# Designing a minibinder for a Nocardia DUF4288 protein

The target is a DUF4288 domain-containing protein from Nocardia.

Target sequence: MAKSPYIAITLFKFTSDAPDHVPLYREDTTLVYAESEEEARELAEVNFRSDEGSYKNEAGDSITVTPTAIIDVTASLTSDLSEGGDLYSRHFRDFEAYSKWETLLDD

Starting binder sequence: GEMLKLRFMAQENPDGTVVPWAQVERGPNDGPRPVQLPAFNERDDSEENRAAKRRFRALKSRARAILARAARTGDKDRAFRELVALLESN

Backbone model:
């Protein structure tokens, strides 16, 4: 039985114990192959949770990655793009900016 | 790899400026480094800033359309190259 493609959208929050760190948010859009939407959602859930963890950046700050939400799992992307403003607002409301480099250095 | 992943990341500076990054990967560590995208200000209600926000949303829309086409056609390699080119052009 052939698998079908699905698009999963997931959100993550990056936080630090550094006193001046501003949270960074990441939105992933992932092409997932599954035999059904239910299976695709299960695979997205596993992948979503697997990114949870902590690491140290070059400055020695502890960075924690917290999976925050699975926004959508669908065969189409069009609905999320039409509502980008609402997703955008949620995505950026908790921001305090300081260390832009940390997301580039730890991949 | 087995997957194609499109990532958008952002931080908001104390003055309200948002600097986004984007990345596309075909698998763990298989893809270019994140690309910094043009900034905008979350608190600025000027027409120039609203246009910058619209450009960011339009970029996301175009990138996701490329990914959706890859899902329908199965041609992930072409989609990867197109996404890299799209992100680097901004």

Every structure and outcome here comes from computation, not from measurement.

## The first helix and first strand

Round 1 looks at S61A in the binder's first helix, and the predicted call is that binding stays about the same. Neither serine nor alanine makes steady contact with the target, so the hydroxyl appears dispensable. Elsewhere, binder R57 gains contact with target L105, and binder R64 loses a hydrogen bond to target T29. The starting design remains the current lead.

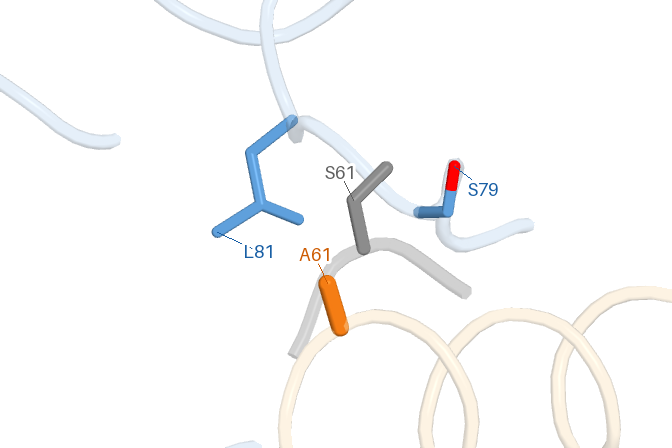
S61A with target S79 and L81, showing the old side chain in gray, the new one in orange and target residues in blue. Dashes in these pictures mark polar contacts in a single prediction; only those that persist from model to model count as bonds in the text.

In round 2, the predicted effect of R7N is weaker binding. In the current lead, R7 sits on the first strand, lies against target R26 and D28, and forms a salt bridge with D28. Asparagine is shorter and neutral, so losing that charge pair is a plausible cost, although the variant's placement is too uncertain to show new contacts. R7 stays.

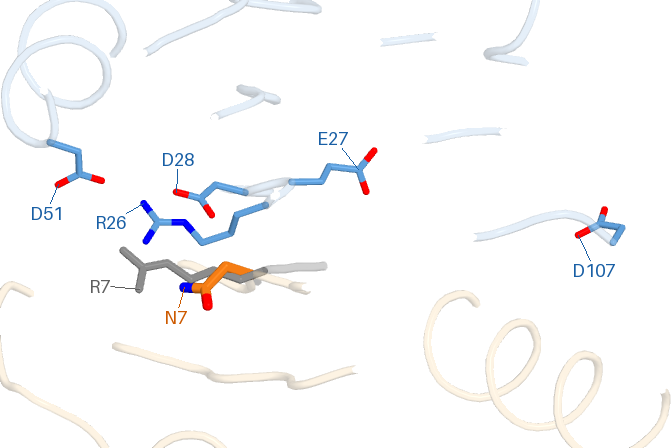
R7N with target R26, E27, D28 and D51.

Round 3's L6S seems, in the model, to hurt badly. Binder L6 makes a backbone hydrogen bond with target T29, part of the pairing between binder and target strands. With serine, no reliable complex emerges. Serine has the same backbone groups, which suggests that the hydrophobic side chain helps hold the strand in position. The mutation is dropped.

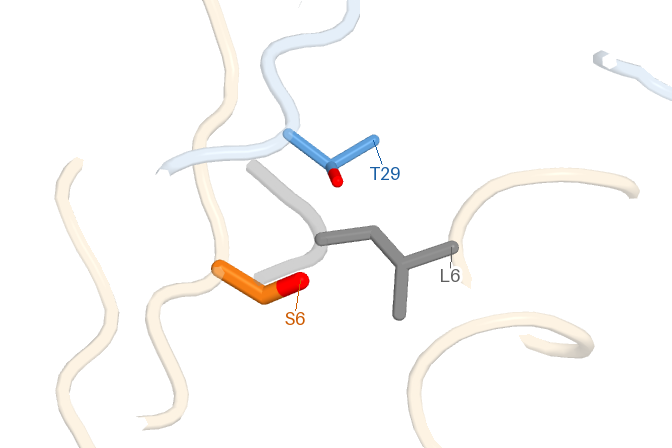
L6S with target T29.

Round 4 tries L4P, and the prediction is greatly reduced binding. Binder L4, in the loop before the first strand, touches target L31 and hydrogen-bonds to it backbone to backbone. Proline lacks an amide hydrogen and restricts the backbone, either of which could disrupt this pairing. The variant cannot be docked with confidence, and L4 stays.

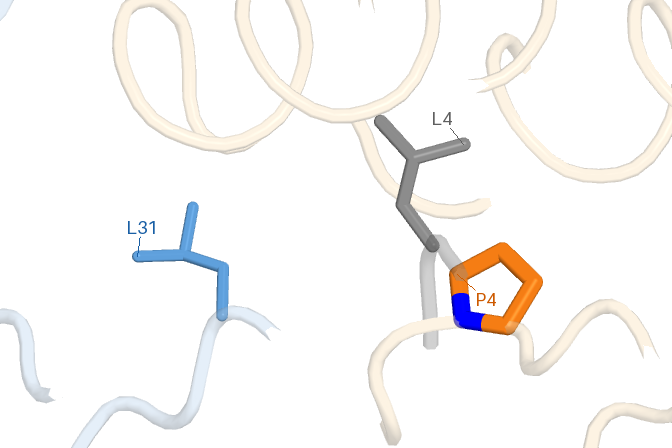
L4P with target L31.

Round 5 combines R7K, W21Q and L67T, and the predicted effect is much weaker binding. Lysine keeps the charge that R7 offers target D28. Binder W21, on the second strand, has no steady target contact, while L67, on the first helix, rests on target I7, T29 and L31. A smaller, polar threonine may cover that patch poorly, but the variant has no dependable placement and no single mutation can be blamed. All three are discarded.

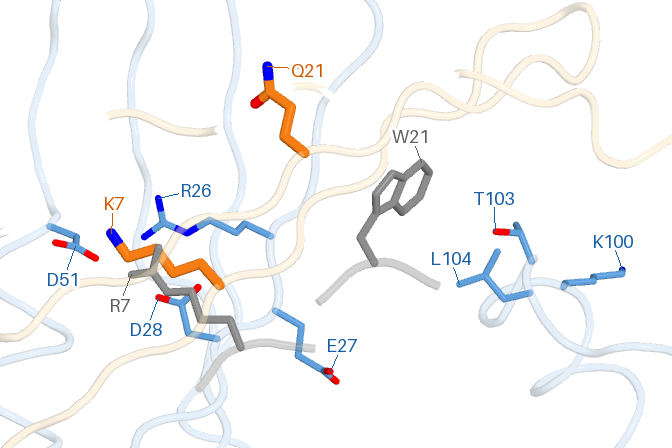
R7K and W21Q with target residues including R26, D28, T103 and L104.

## The loop at position 42 and the middle of the strand

In round 6, E42R seems to help predicted binding. The binder's loop glutamate only grazes target Y88, whereas arginine lies against T103 and L104 in a target helix. Target D106 and D107 follow closely in sequence, so removing a negative charge may matter as much as adding those contacts. This variant becomes the current lead.

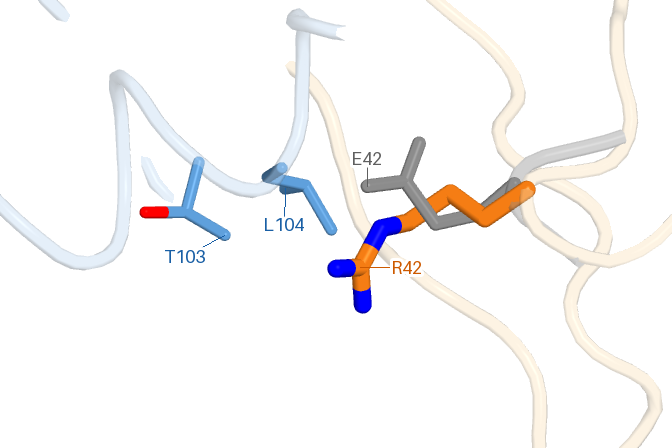
E42R with target T103 and L104, the old binder laid onto the new pose.

Round 7 examines M9F, which is predicted to enhance binding. Methionine on the binder's first strand contacts target R26, and phenylalanine keeps that contact while also reaching target L24. Its broad, rigid ring probably suits the surface formed by a leucine and the nonpolar stem of an arginine. F9 joins R42 in the current lead.

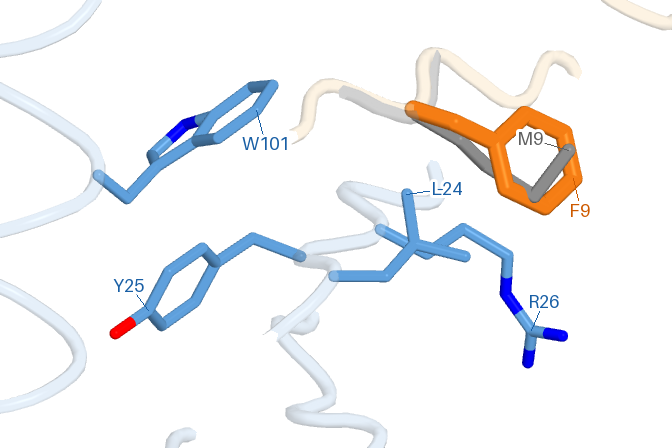
M9F with target L24, Y25, R26 and W101.

The expected effect of R7Q, in round 8, is that binding gets weaker. Binder R7 now forms salt bridges with target D28 and D51. Glutamine still touches target R26 and D28 and hydrogen-bonds to D28, but the salt bridges disappear, as does a hydrogen bond from binder K5 to target N47. Together with R7N, this suggests that attraction to the acidic residues outweighs repulsion from target R26. Arginine is retained.

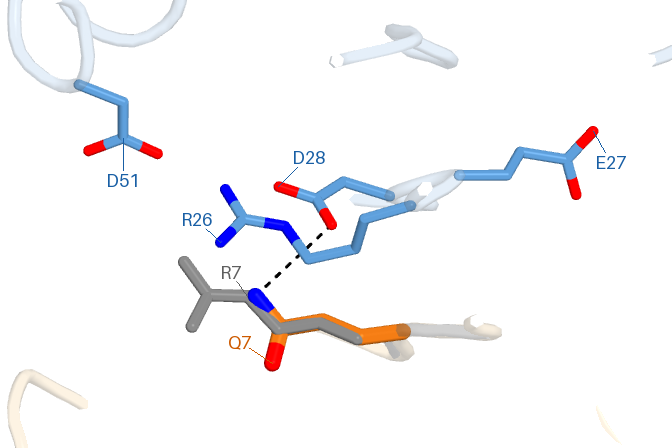
R7Q with target R26, E27, D28 and D51.

## The patch around target L31 and the strand's two ends

Round 9 brings E2R, R57L and L67M, which together seem to help in the prediction. Binder loop position 2 has no steady contact before or after. On the first helix, R57L gives up a salt bridge to target D106 and a hydrogen bond to the backbone of target L105. Binder M67 keeps leucine's contacts with target I7 and T29 and exchanges L31 for T30.

The surrounding packing also shifts. Binder L4 gains contact with target L31 and binder L6 with target T29, while binder A71 moves from target P5 to I7 and binder K76 leaves target L31. A flexible methionine may let this region settle more closely, though its contribution is not isolated. All three mutations enter the current lead.

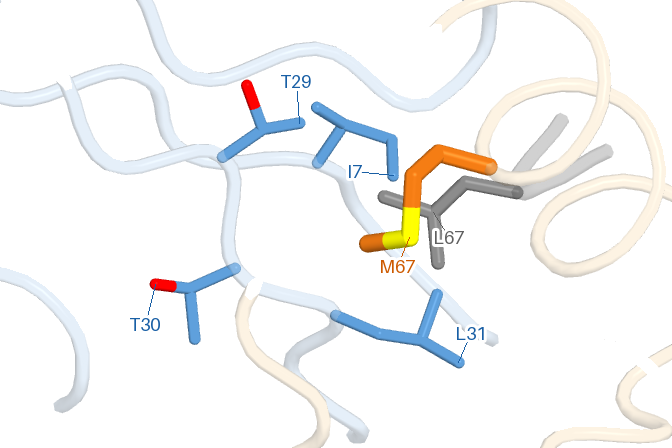
L67M with target I7, T29, T30 and L31.

Round 10 looks at L4R, and the predicted call is reduced binding. Arginine preserves the backbone hydrogen bond to target L31 but loses leucine's packing there. Binder M67 also loses target I7, and binder G74 its hydrogen bond to target Y33. New contacts from binder A71 to target P5, and from binder K76 to target L31 and Y33, apparently do not compensate. The side chain's fit seems to matter beyond the backbone bond, and L4 is kept.

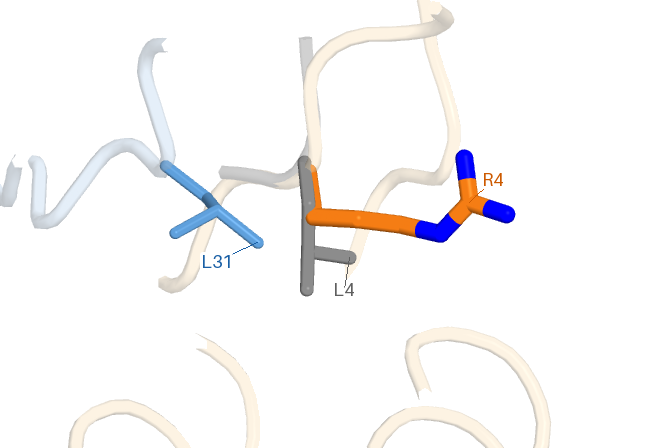
L4R with target L31.

In round 11, L4I, Q11R and F56L together are predicted to give weaker binding. Isoleucine, though hydrophobic, branches closer to the backbone and keeps only the backbone bond to target L31. On the binder's first strand, R11 still touches target V22 and L24 but lacks glutamine's hydrogen bond to the V22 backbone. On the first helix, the smaller L56 loses phenylalanine's contact with target L105. Binder M67 gains target L31, but each mutation gives something up and any could be responsible. None is carried forward.

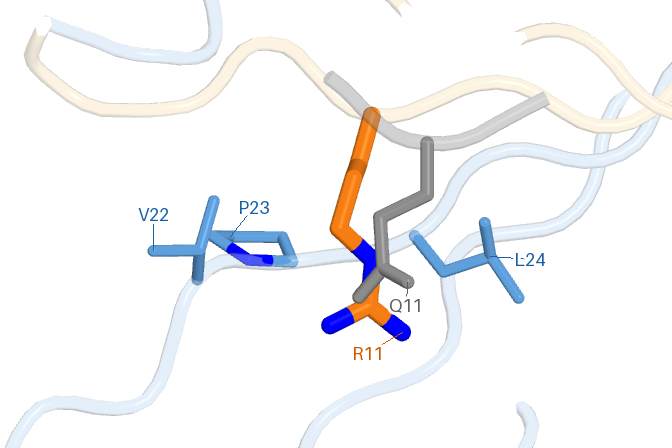
Q11R with target V22, P23 and L24.

Round 12's F9L, E12Q and P14E seem to hurt predicted binding severely. Binder L9 still contacts target L24 and R26. Further along the strand, Q12 only brushes target L104, where E12 rests against it, and in the following loop E14 loses proline's contact with target V22.

Binder A10 also loses target W101, and binder Q11 its hydrogen bond to target V22. This end of the strand may be loosening, despite new contacts from binder R42, K60 and M67 to target D107, E102 and L31, respectively. The mutations' effects cannot be separated, and the current lead stands.

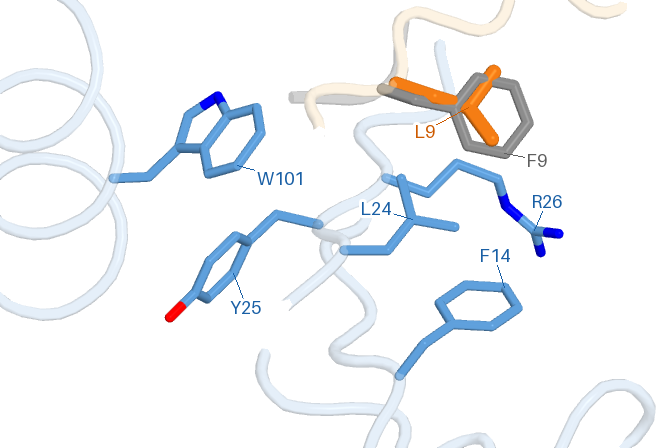
F9L with target L24, Y25, R26 and W101.

Round 13 tries L6S on the current lead, and the prediction is sharply reduced binding. Binder L6 now packs against target T29 as well as bonding to its backbone, and serine again leaves the model without a trustworthy arrangement. The mutations gained since round 3 evidently do not make up for a small, polar residue here, so L6 stays.

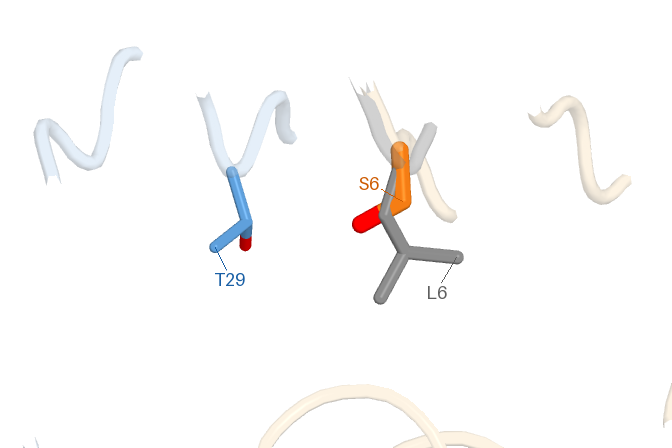
L6S with target T29, the variant laid onto the earlier design's pose.

## The helical face and peripheral contacts

In round 14, the expected effect of M67Q is that binding gets far weaker. Binder M67 lies across target I7, T29 and T30, while the glutamine variant finds no convincing position on the target. The two side chains are similar in length, so polarity is the probable problem: an amide is costly to bury without suitable hydrogen-bond partners. Methionine is retained.

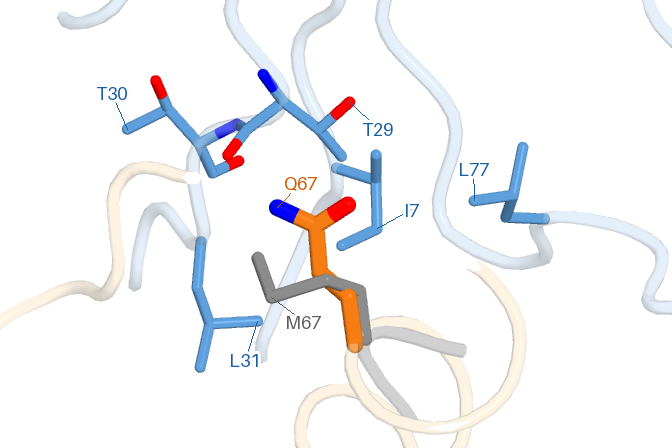
M67Q with target I7, T29, T30, L31 and L77, the variant laid onto the earlier design's pose.

Round 15's A65H seems to do little to modelled binding. Alanine at this site on the binder's first helix has no steady target contact, and histidine only skims target S79. The position probably lies at the rim of the interface, with room for a larger residue but little to gain. The current lead is unchanged.

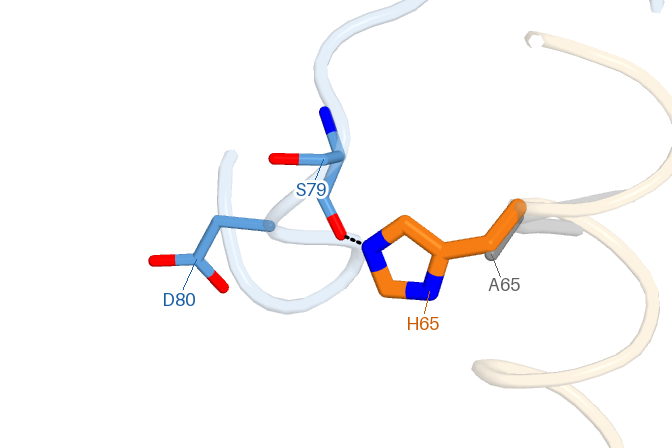
A65H with target S79 and D80.

Round 16 examines L6I, R42K and K76R, and the predicted call is essentially unchanged binding. Binder I6 keeps both the backbone bond and the packing with target T29, consistent with a need for hydrophobic bulk there. Binder K42 retains the hydrogen bond to the backbone of target T103 but loses packing on T103 and L104. On the second helix, binder R76 settles against target L31 and Y33, which lysine hardly reaches, and binder M67 and A70 gain target L31. Gains and losses may cancel, or all may be minor. The set is not adopted.

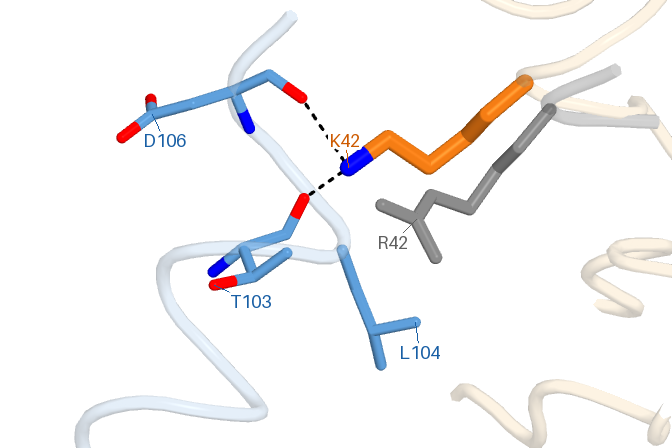
R42K with target T103, L104 and D106.

In round 17, R42M is expected to leave binding neither stronger nor weaker. Methionine loses arginine's contacts with target T103 and L104, and binder K53 loses its hydrogen bond to the backbone of target D106. The contacts alone do not explain the unchanged outcome. It suggests that round 6's gain owes more to removing glutamate than to adding arginine. The current lead keeps R42.

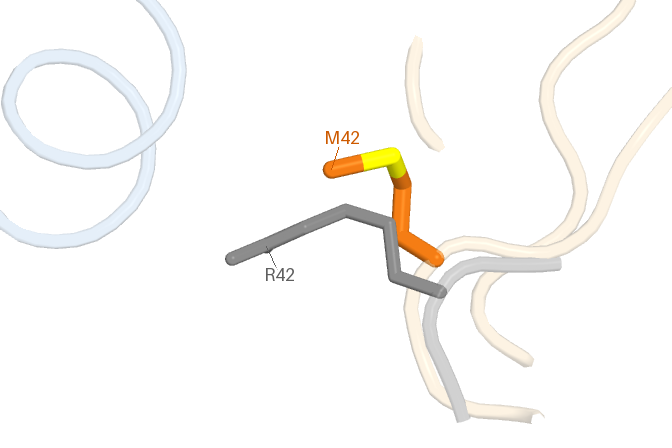
R42M, the old binder laid onto the new pose, with no target residue close enough to be drawn.

## The whole interface

The best design is the one from round 9, carrying E2R, M9F, E42R, R57L and L67M. It is predicted to bind far better than the starting design, and its interface is modelled with confidence.

Final binder sequence: GRMLKLRFFAQENPDGTVVPWAQVERGPNDGPRPVQLPAFNRRDDSEENRAAKRRFLALKSRARAIMARAARTGDKDRAFRELVALLESN

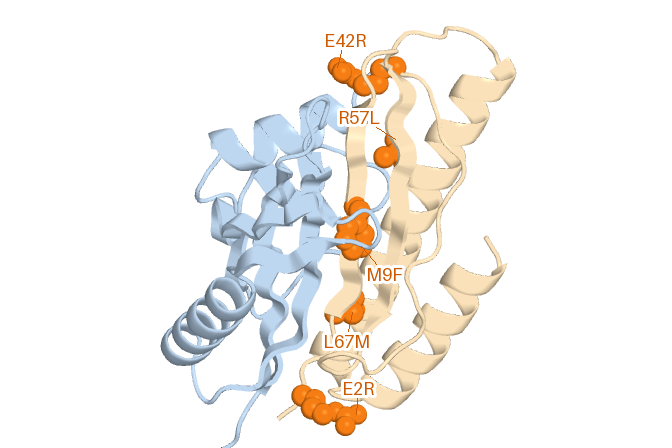
The final complex, with the target in pale blue, the binder in pale orange and side chains that differ from the start as orange spheres.

The predictions favor a binder that pairs with the target's strand, using the backbones of binder residues 4, 6, 8 and 10 against target L31, T29, E27 and Y25. Along this stretch they favor leucine at 4, a bulky hydrophobic residue at 6, arginine at 7 facing target D28 and D51, and phenylalanine at 9 across target L24 and R26. Binder Q11, E12 and P14 appear worth preserving, though they are tested only in combinations.

On the binder's first helix, the predictions favor a nonpolar residue such as methionine or leucine at 67, against target I7 and T29. Binder K60 and R64 form salt bridges with target E27, but their importance is untested. Binder positions 61 and 65 tolerate the substitutions tried, and loop position 42 does about as well with methionine as with arginine.

The choices to avoid in the binder, according to these predictions, are proline or arginine at 4, serine at 6, a neutral amide at 7, glutamate at 42 and glutamine at 67.